# Designing a nanobody against the anti-FlhC(2)FlhD(4) factor YdiV

Target, YdiV from Gammaproteobacteria (possibly a single domain): MELLKLHPSLVRNIEKRTENQLLVQSLVEACAGTPTQVYATGVRSRGEWQTLIKRGVAGGQGDFFASSQPLDTNVKKYSQRYSV

Starting nanobody: ELQLVESGGGLVQAGGSLTVSCAASGDGVSEATFGWSRQAPGKERELVAEIDSDGNTSYADTVKGRFTISRDNAKNTLYLQMNSLKPEDTAMYYCAAIQKSEDTARVHWGQGTQVTVSG

A model of the two together, with the target as the first chain:
């Protein structure tokens, strides 16, 4: 299995950017029936994620999915986070 | 790895009923949210119904009152009962599973099963 990762600049505000939506859909269609799957990175919002799912992506990564509140950090375990 | 296999598609007359099935296997099946999506030629993929691990369901307005999603956790099988079918329900129907981890989500899609409504 291989991943075609979408750069955060393509994903940013994609719900408002029709050209980017069409590009993502074309990439998904081109990869259909191949071992390659389209995967988004830099997903920050529900709107971005819902748009990507509608266009057929196979997964995503970004702060939207974090369970530990990565954006609001009272820098808990500061040295552990920093060193990893 | 989670795998999904749809079955039960076919040709049916308008006004008729059909049930499609999705057999799920692999790690994380019990915790996933499952759904059915559909795509007609030349149209964008549409979420039809979904069911979470607690059994809560939701439906697209276009199918409410006609379609019922269910899951059999003992068999790891997802069902979509479709009643009062219309020609505009014609589409490839895909089973999907969404699995989340720390900062990622994976969507697992099946290969699809064709539903064709004539009349």
């Amino acid at each position: 299995m291989e991943l075609l990762k979408l750069h955060p600049s393509l994903v940013r505000n994609i719900e408002k950017r029709t050209e980017n939506q069409l590009l993502v859909q074309s990439l998904v269609e081109a990869c259909a029936g191949t071992p390659t799957q389209v995967y988004a990175t830099g997903v920050r919002s529900r709107g971005e994620w819902q748009t990507l799912i509608k266009r057929g992506v196979a997964g995503g990564q970004g702060d939207f999915f974090a369970s530990s509140q990565p954006l609001d950090t009272n820098v808990k375990k500061y040295s552990q986070r920093y060193s990893v | 790895e989670l795998q999904l296999v749809e079955s039960g598609g076919g040709l049916v007359q308008a006004g008729g009923s059909l049930t499609v099935s999705c057999a799920a296997s692999g790690d994380g099946v019990s915790e996933a949210t499952f759904g059915w999506s559909r795509q007609a030629p030349g149209k964008e993929r549409e979420l039809v119904a979904e069911i979470d691990s607690d059994g809560n369901t939701s439906y697209a307005d276009t199918v409410k009152g006609r379609f019922t999603i269910s899951r059999d956790n003992a068999k790891n099988t997802l069902y979509l009962q479709m009643n009062s079918l219309k020609p505009e329900d014609t589409a490839m129907y895909y089973c999907a599973a969404i699995q989340k981890s720390e900062d990622t989500a994976r969507v697992h899609w099946g290969q699809g099963t064709q539903v064709t409504v004539s009349g």

The site combines helical target residues, including W49, I53 and F65, with a stretch of backbone from A58 to G62 and the nearby Y39. The binder's CDR3 lies along that stretch: D103, A105 and V107 make backbone hydrogen bonds to target G62, G60 and A58, respectively. In the framework, binder E44 forms a salt bridge with target K54.

All structures and binding effects here are computed predictions, not measurements. Numbering is sequential along each chain rather than by an antibody scheme. Each trial modifies the best design so far, called the reference, and is compared with it.

## Trial 1

The changes are N to F at position 56 and S to E at position 58, CDR2 positions with no stable target contact. The pair is predicted to be neutral and is not kept. F56 rests against target K77 and R81, while binder E44 stops packing against target K54, so gain and loss may cancel.

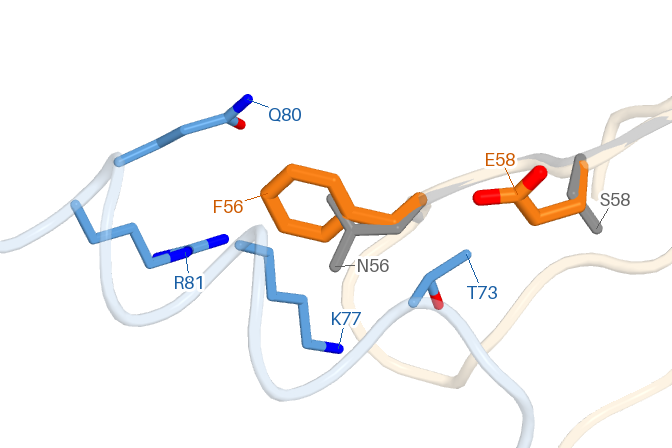
N to F at position 56 and S to E at position 58, with old side chains gray, new ones orange, and target T73, K77, Q80 and R81 blue. These views use one predicted model apiece and draw its polar contacts as dashes; the text counts only contacts that most of the models share.

## Trial 2

CDR3 takes K to L at position 100 and R to G at position 106. K100 grazes target F65, and R106 hydrogen-bonds to target Q37 and leans on Y39. Predicted affinity decreases, so the reference stays. The variant cannot be placed reliably on the target, leaving no contacts to explain the result.

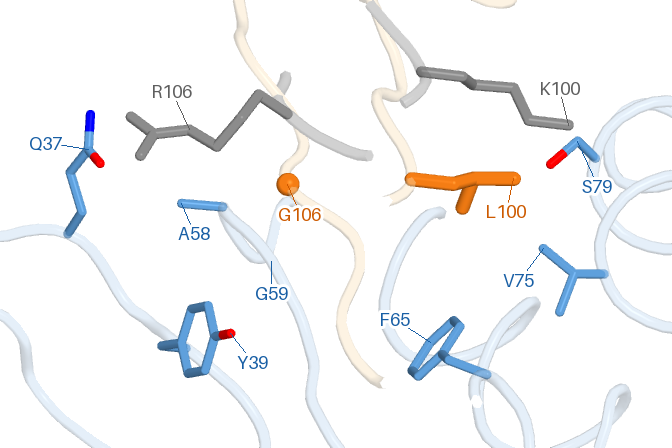
K to L at position 100 and R to G at position 106, with target Q37, Y39 and F65.

## Trial 3

Next come I to V at position 98 and E to G at position 102. I98 has no persistent contact, while E102 shares a backbone hydrogen bond with target S67. The pair is predicted to improve binding and becomes the reference.

The binder shifts, V98 meets target V84, and G102 brushes target F65 and A66. Glycine can adopt backbone angles that other residues resist, which may let the loop settle, although V98 could also contribute.

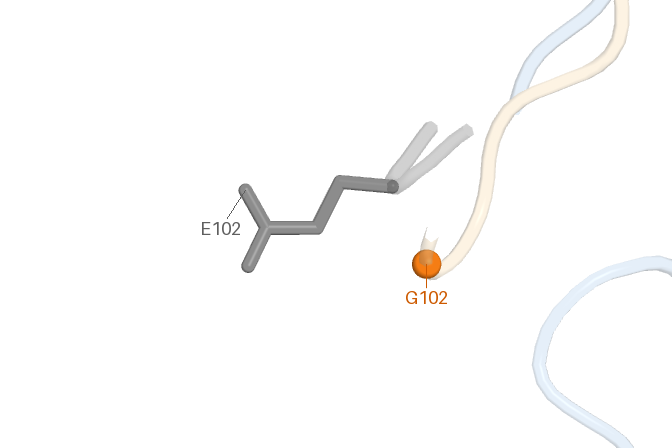
E to G at position 102, with the old binder overlaid on the new pose.

## Trial 4

This trial makes G to Y at position 35, in CDR1, and S to W at position 58. Neither old residue engages the target consistently. Predicted affinity increases, and both changes are carried forward.

Y35 packs against target I53, and W58 lightly touches target Q50. The pose moves, bringing binder L47 onto target Q50 and binder V98 onto target W49, while binder E44 loses its packing against target K54. Better burial of this partly hydrophobic helix face is a likely reason.

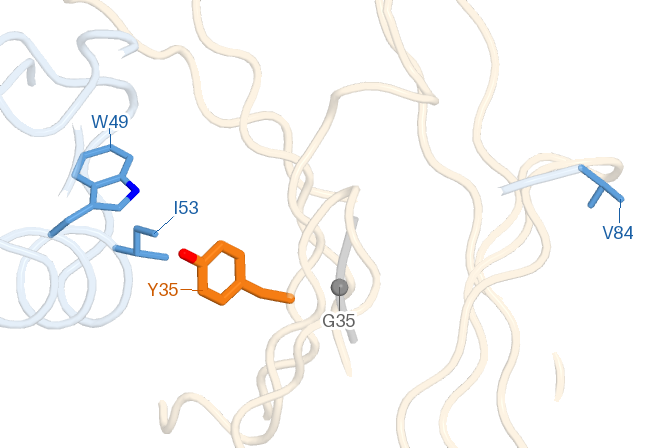
G to Y at position 35, with target W49, I53 and V84.

## Trial 5

The changes are D to P at position 103 and A to T at position 105. Besides their backbone bonds, D103 hydrogen-bonds and packs with target Q61, and A105 sits against target W49 and F65. The variant is expected to be a weaker binder and is dropped.

P103, lacking an amide hydrogen, makes neither of the aspartate's bonds. T105 still bonds to target G60 but leaves W49. Either loss could outweigh the contacts gained by binder K100 and T104.

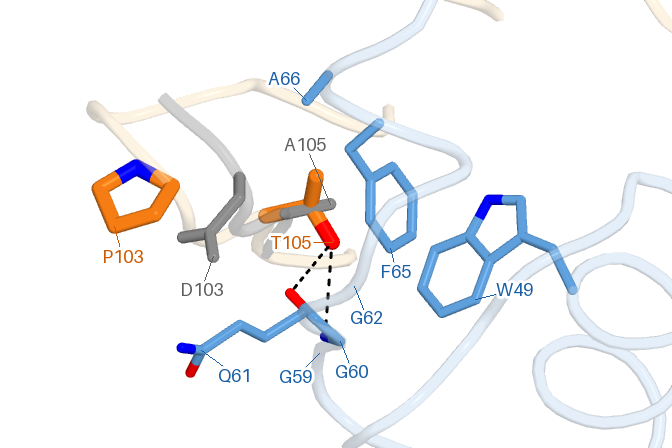
D to P at position 103 and A to T at position 105, with target W49, G60, Q61 and G62.

## Trial 6

Here T to D at position 104 accompanies R to I at position 106. T104 rests on target Q61, and R106 hydrogen-bonds to target Q37. Predicted affinity is about the same, and the reference stands. D104 adds a hydrogen bond to target Y39, but the Q37 bond disappears, as does the one from binder D103 to target Q61, plausibly an even trade.

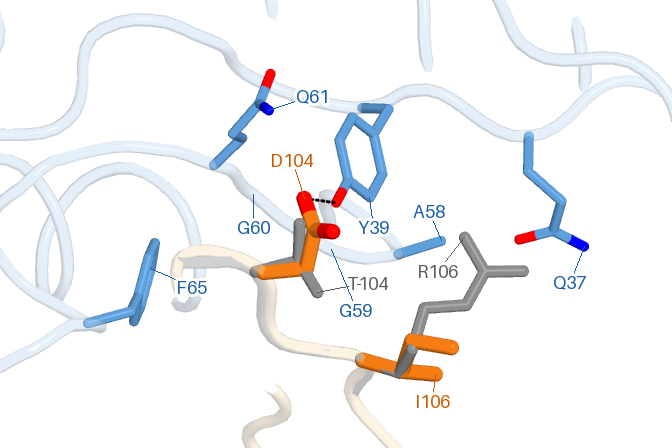
T to D at position 104 and R to I at position 106, with target Q37, Y39 and Q61.

## Trial 7

The changes are E to Q at position 50, in CDR2, and D to Q at position 103. Binder E50 forms a salt bridge with target R46 and a hydrogen bond with target Q50; D103 bonds to target Q61 and G62. The pair is predicted to impair binding and is discarded.

The uncharged glutamine at 50 loses both interactions. Q103 keeps its backbone bond but exchanges target Q61 for D63 and A66. The missing salt bridge is a reasonable suspect, though not an isolated one.

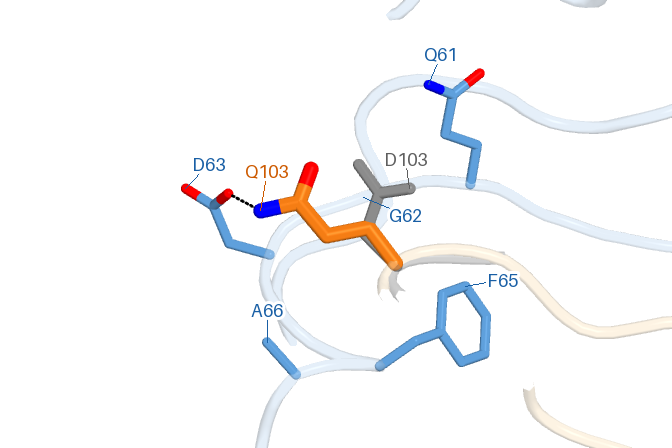
D to Q at position 103, with target Q61, G62, D63 and A66.

## Trial 8

Y to W at position 35 is paired with N to D at position 56. Y35 lies against target I53, while N56 has no regular partner. Predicted affinity decreases, and neither change is kept. W35 still covers I53 and D56 remains unengaged, so the contacts do not explain the decline.

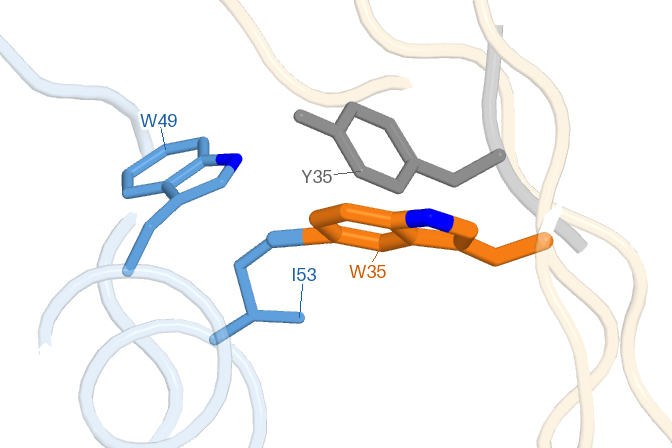
Y to W at position 35, with target W49 and I53.

## Trial 9

This trial makes V to P at position 98 and A to Q at position 105. Both old residues touch target W49, and A105 also touches F65. The pair is predicted to be strongly deleterious, so the reference stays.

P98 holds on to W49, but Q105 does not. The pose shifts, binder D103 loses target Q61, and binder K100 loses target F65. A long polar side chain in a snug site, a stiffened backbone, or both may displace the loop.

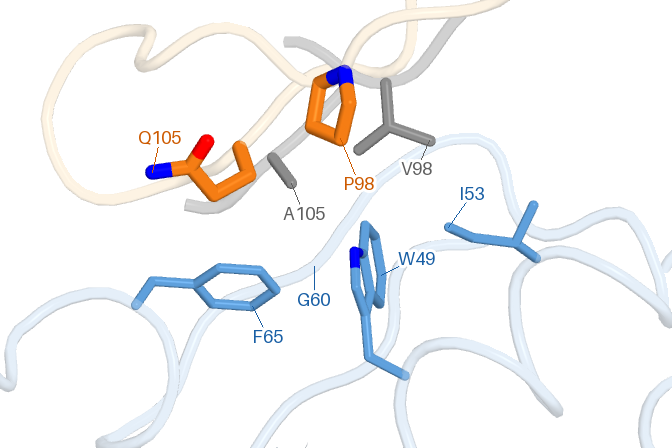
V to P at position 98 and A to Q at position 105, with target W49, G60 and F65.

## Trial 10

The changes are W to E at position 58 and K to T at position 100. W58 skims target Q50, and K100 lies on target F65. The effect is predicted to be neutral, and the pair is not adopted. E58 only grazes target R46, while T100 preserves the F65 contact, which apparently does not require lysine's charge.

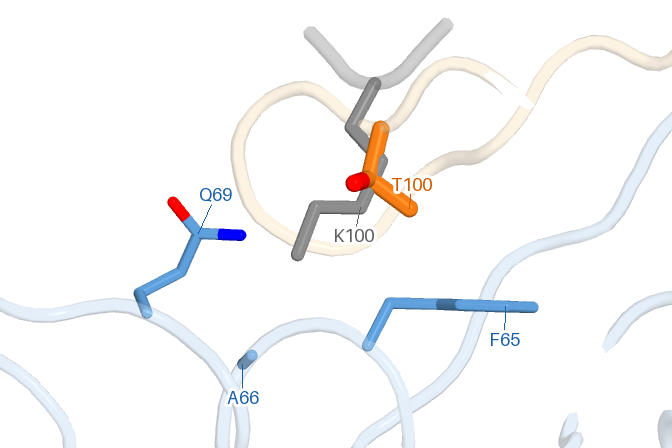
K to T at position 100, with target F65, A66 and Q69.

## Trial 11

Next are D to T at position 103 and T to N at position 104. Both old residues pack against target Q61, and D103 hydrogen-bonds to Q61 and G62. The variant is expected to be a stronger binder and becomes the reference.

T103 retains both bonds, and N104 adds one to target Y39, although binder R106 lets go of target Q37. Unlike in trial 6, Y39 is gained without sacrificing the Q61 bond, which may explain the difference.

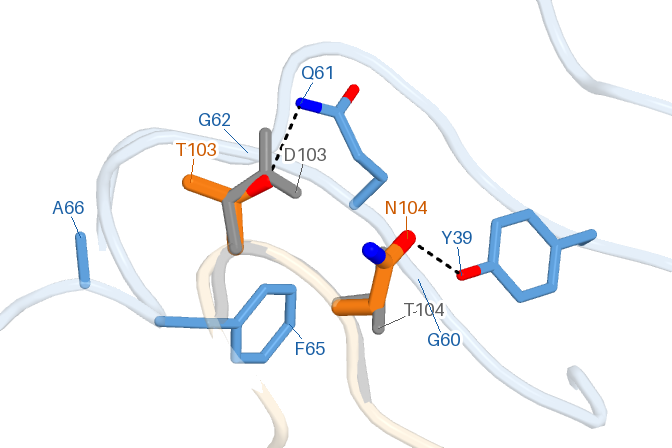
D to T at position 103 and T to N at position 104, with target Y39, Q61 and G62.

## Trial 12

N to D at position 104 comes with V to P at position 107. N104 contacts target Y39 and Q61; V107 packs against target W49 and A58 and bonds to the A58 backbone. Predicted affinity decreases sharply, and the pair is dropped.

D104 keeps its partners. P107 keeps its packing but cannot donate a backbone hydrogen bond, and binder L47 leaves target K54. Broken pairing with A58 is the likeliest cause.

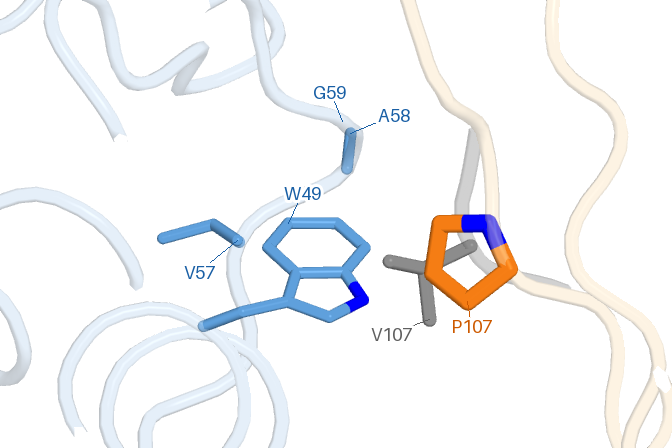
V to P at position 107, with target W49, V57, A58 and G59.

## Trial 13

The changes are V to W at position 98 and A to V at position 105, where both old residues rest on target W49. They are predicted to impair binding greatly and are not kept.

W98 reaches target F64 and F65, and V105 adds packing against target G60. However, the binder moves: T103 loses its backbone bond to target G62, and binder L47 and W58 come off target I53 and Q50. The added bulk probably wedges the surrounding interface apart.

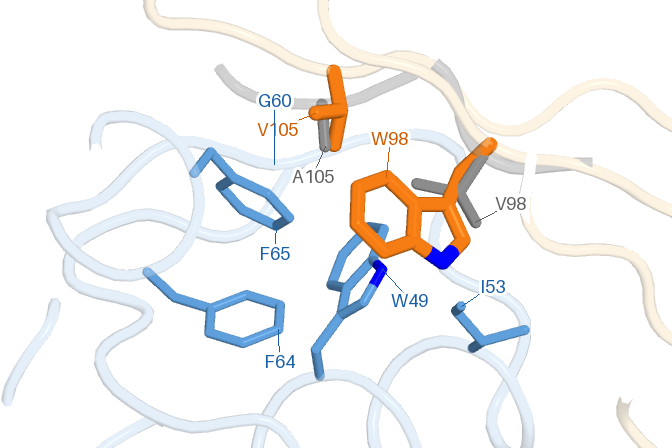
V to W at position 98 and A to V at position 105, with target W49, F64 and F65.

## Trial 14

This trial makes D to G at position 54, in CDR2, and R to E at position 106. D54 has no lasting contact, and R106 only brushes target A58 and G59. Predicted affinity is essentially unchanged, so the reference stands.

G54 stays free and E106 stays marginal, suggesting that charge matters little here. Binder N104 also loses its bond to target Y39, so that bond seems dispensable.

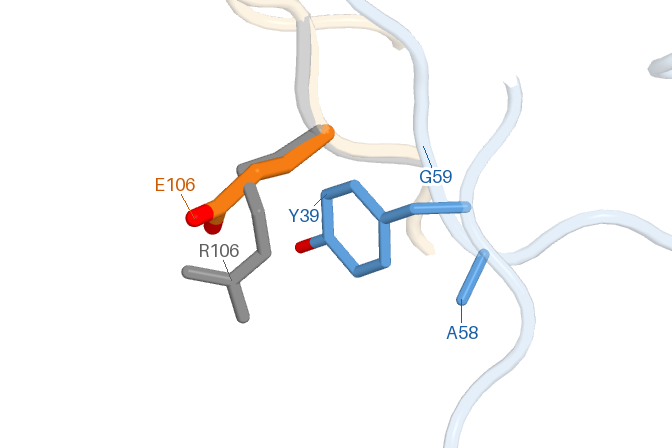
R to E at position 106, with target Y39, A58 and G59.

## Trial 15

E to D at position 50 joins A to V at position 105. E50 engages target R46 and Q50, while A105 contacts target W49, G60 and F65. The variant is expected to be a weaker binder and is set aside.

The shorter D50 keeps the salt bridge but loses the bond to target Q50. V105 retains alanine's contacts, and binder L47 leaves target K54. Reduced reach or crowding may outweigh new hydrogen bonds from binder Y35 and K100.

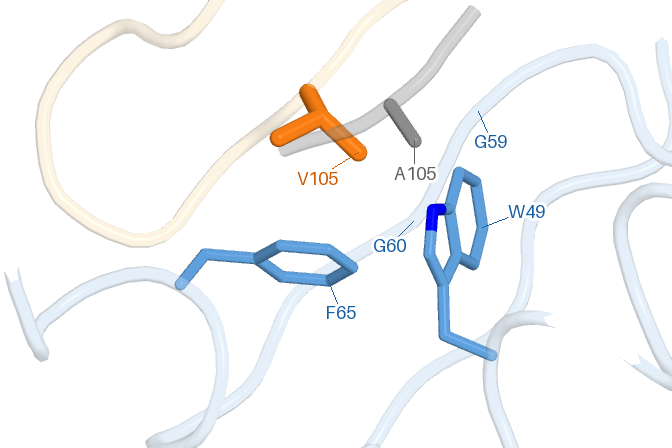
A to V at position 105, with target W49, G60 and F65.

## Trial 16

The changes are G to N at position 102 and N to Y at position 104. G102 skims target F65 and A66; N104 bonds to target Y39 and rests on Q61. Predicted affinity decreases steeply, and the reference stays.

N102 adds no contact. Y104 keeps Q61 but loses the bond to Y39, which now bonds to the backbone of binder A105. These modest differences suggest a cost in loop shape, perhaps from losing glycine.

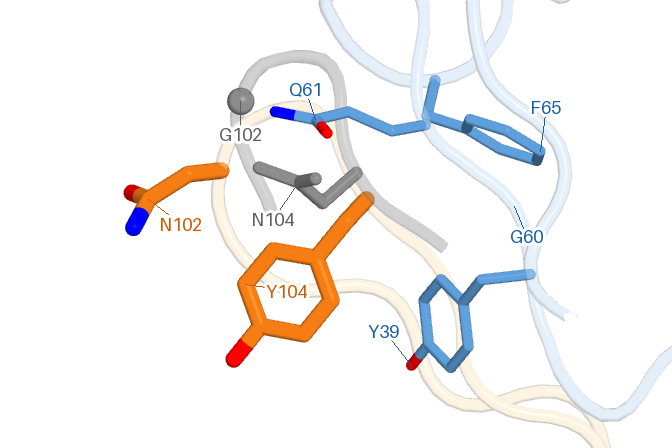
G to N at position 102 and N to Y at position 104, with target Y39, Q61 and F65.

## Trial 17

The same residues, with the same contacts, now undergo G to A at position 102 and N to S at position 104. The pair is predicted to be strongly deleterious and is discarded.

A102 touches the target as lightly as glycine does, and S104 loses the bond to target Y39. Because that loss is tolerated in trial 14, suspicion falls on position 102, where even a methyl group may strain the loop.

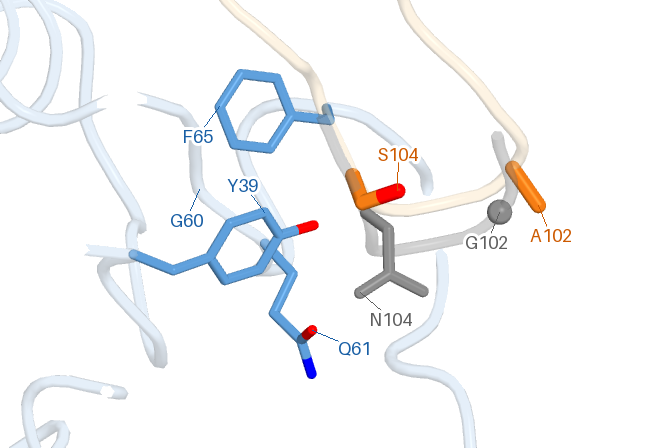
G to A at position 102 and N to S at position 104, with target Y39, Q61 and F65.

## Trial 18

Here E to A at position 50 accompanies V to S at position 98. E50 bonds to target R46 and Q50, and V98 covers target W49. The pair is predicted to impair binding and is not kept.

A50 loses both polar interactions, and the small, polar S98 hardly reaches W49. Hydrogen bonds gained by binder Y35 and R106 apparently do not compensate.

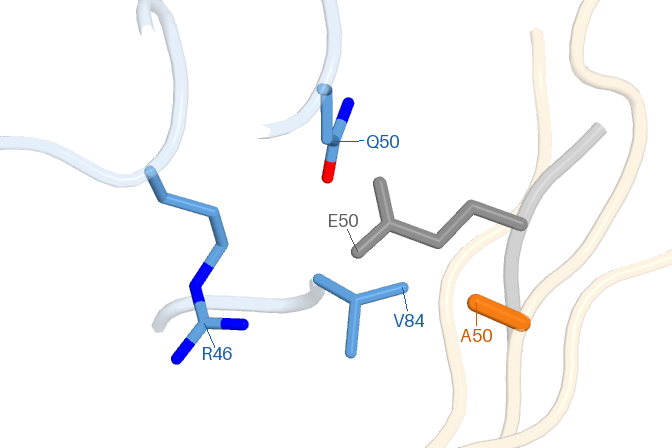
E to A at position 50, with target R46, Q50 and V84.

## Trial 19

The changes are W to H at position 58 and G to Y at position 102. W58 lies against target Q50, and G102 grazes target F65 and A66. The variant is expected to be a much weaker binder and is dropped.

H58 hydrogen-bonds to target R46, while Y102 bonds to the target A66 backbone and packs against Q69. These gains do not explain the outcome, which again fits a need for glycine at 102.

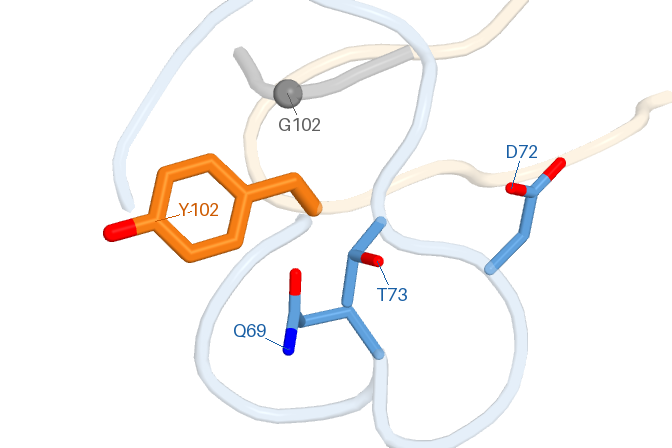
G to Y at position 102, with target Q69, D72 and T73.

## The resulting design

The best design comes from trial 11: ELQLVESGGGLVQAGGSLTVSCAASGDGVSEATFYWSRQAPGKERELVAEIDSDGNTWYADTVKGRFTISRDNAKNTLYLQMNSLKPEDTAMYYCAAVQKSGTNARVHWGQGTQVTVSG

It carries Y35, W58, V98, G102, T103 and N104, from trials 3, 4 and 11. It is expected to be a much stronger binder than the start, and its interface is modelled with moderate confidence.

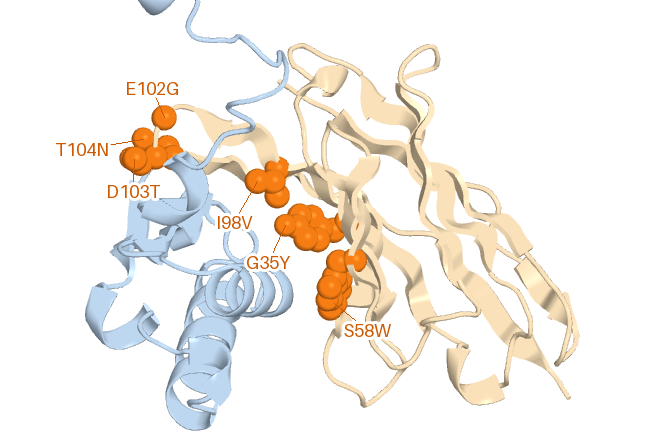
The final complex, with the target pale blue, the binder pale orange and the changed side chains as orange spheres.

## What this target wants from a binder

Because the changes come in pairs, single-position preferences are inferences. The predictions favor a CDR3 whose positions 103, 105 and 107 pair with the backbone of target G62, G60 and A58. They prefer glycine at 102, a short polar residue at 103 that bonds to target Q61, asparagine at 104, alanine at 105 and valine at 107.

Around that core, they favor a compact hydrophobic residue at binder 98 against target W49, tyrosine at 35 against target I53, and glutamate at 50 to reach target R46 and Q50. Binder framework residues L47 and W109 also cover I53, and E44 pairs with target R55. Binder positions 54, 58, 100 and 106 appear more tolerant.

The predictions disfavor proline in the paired stretch, any side chain at 102, extra bulk at 98 or 105, and shortening or neutralizing binder E50. Added contacts are not expected to help when they cost the backbone pairing.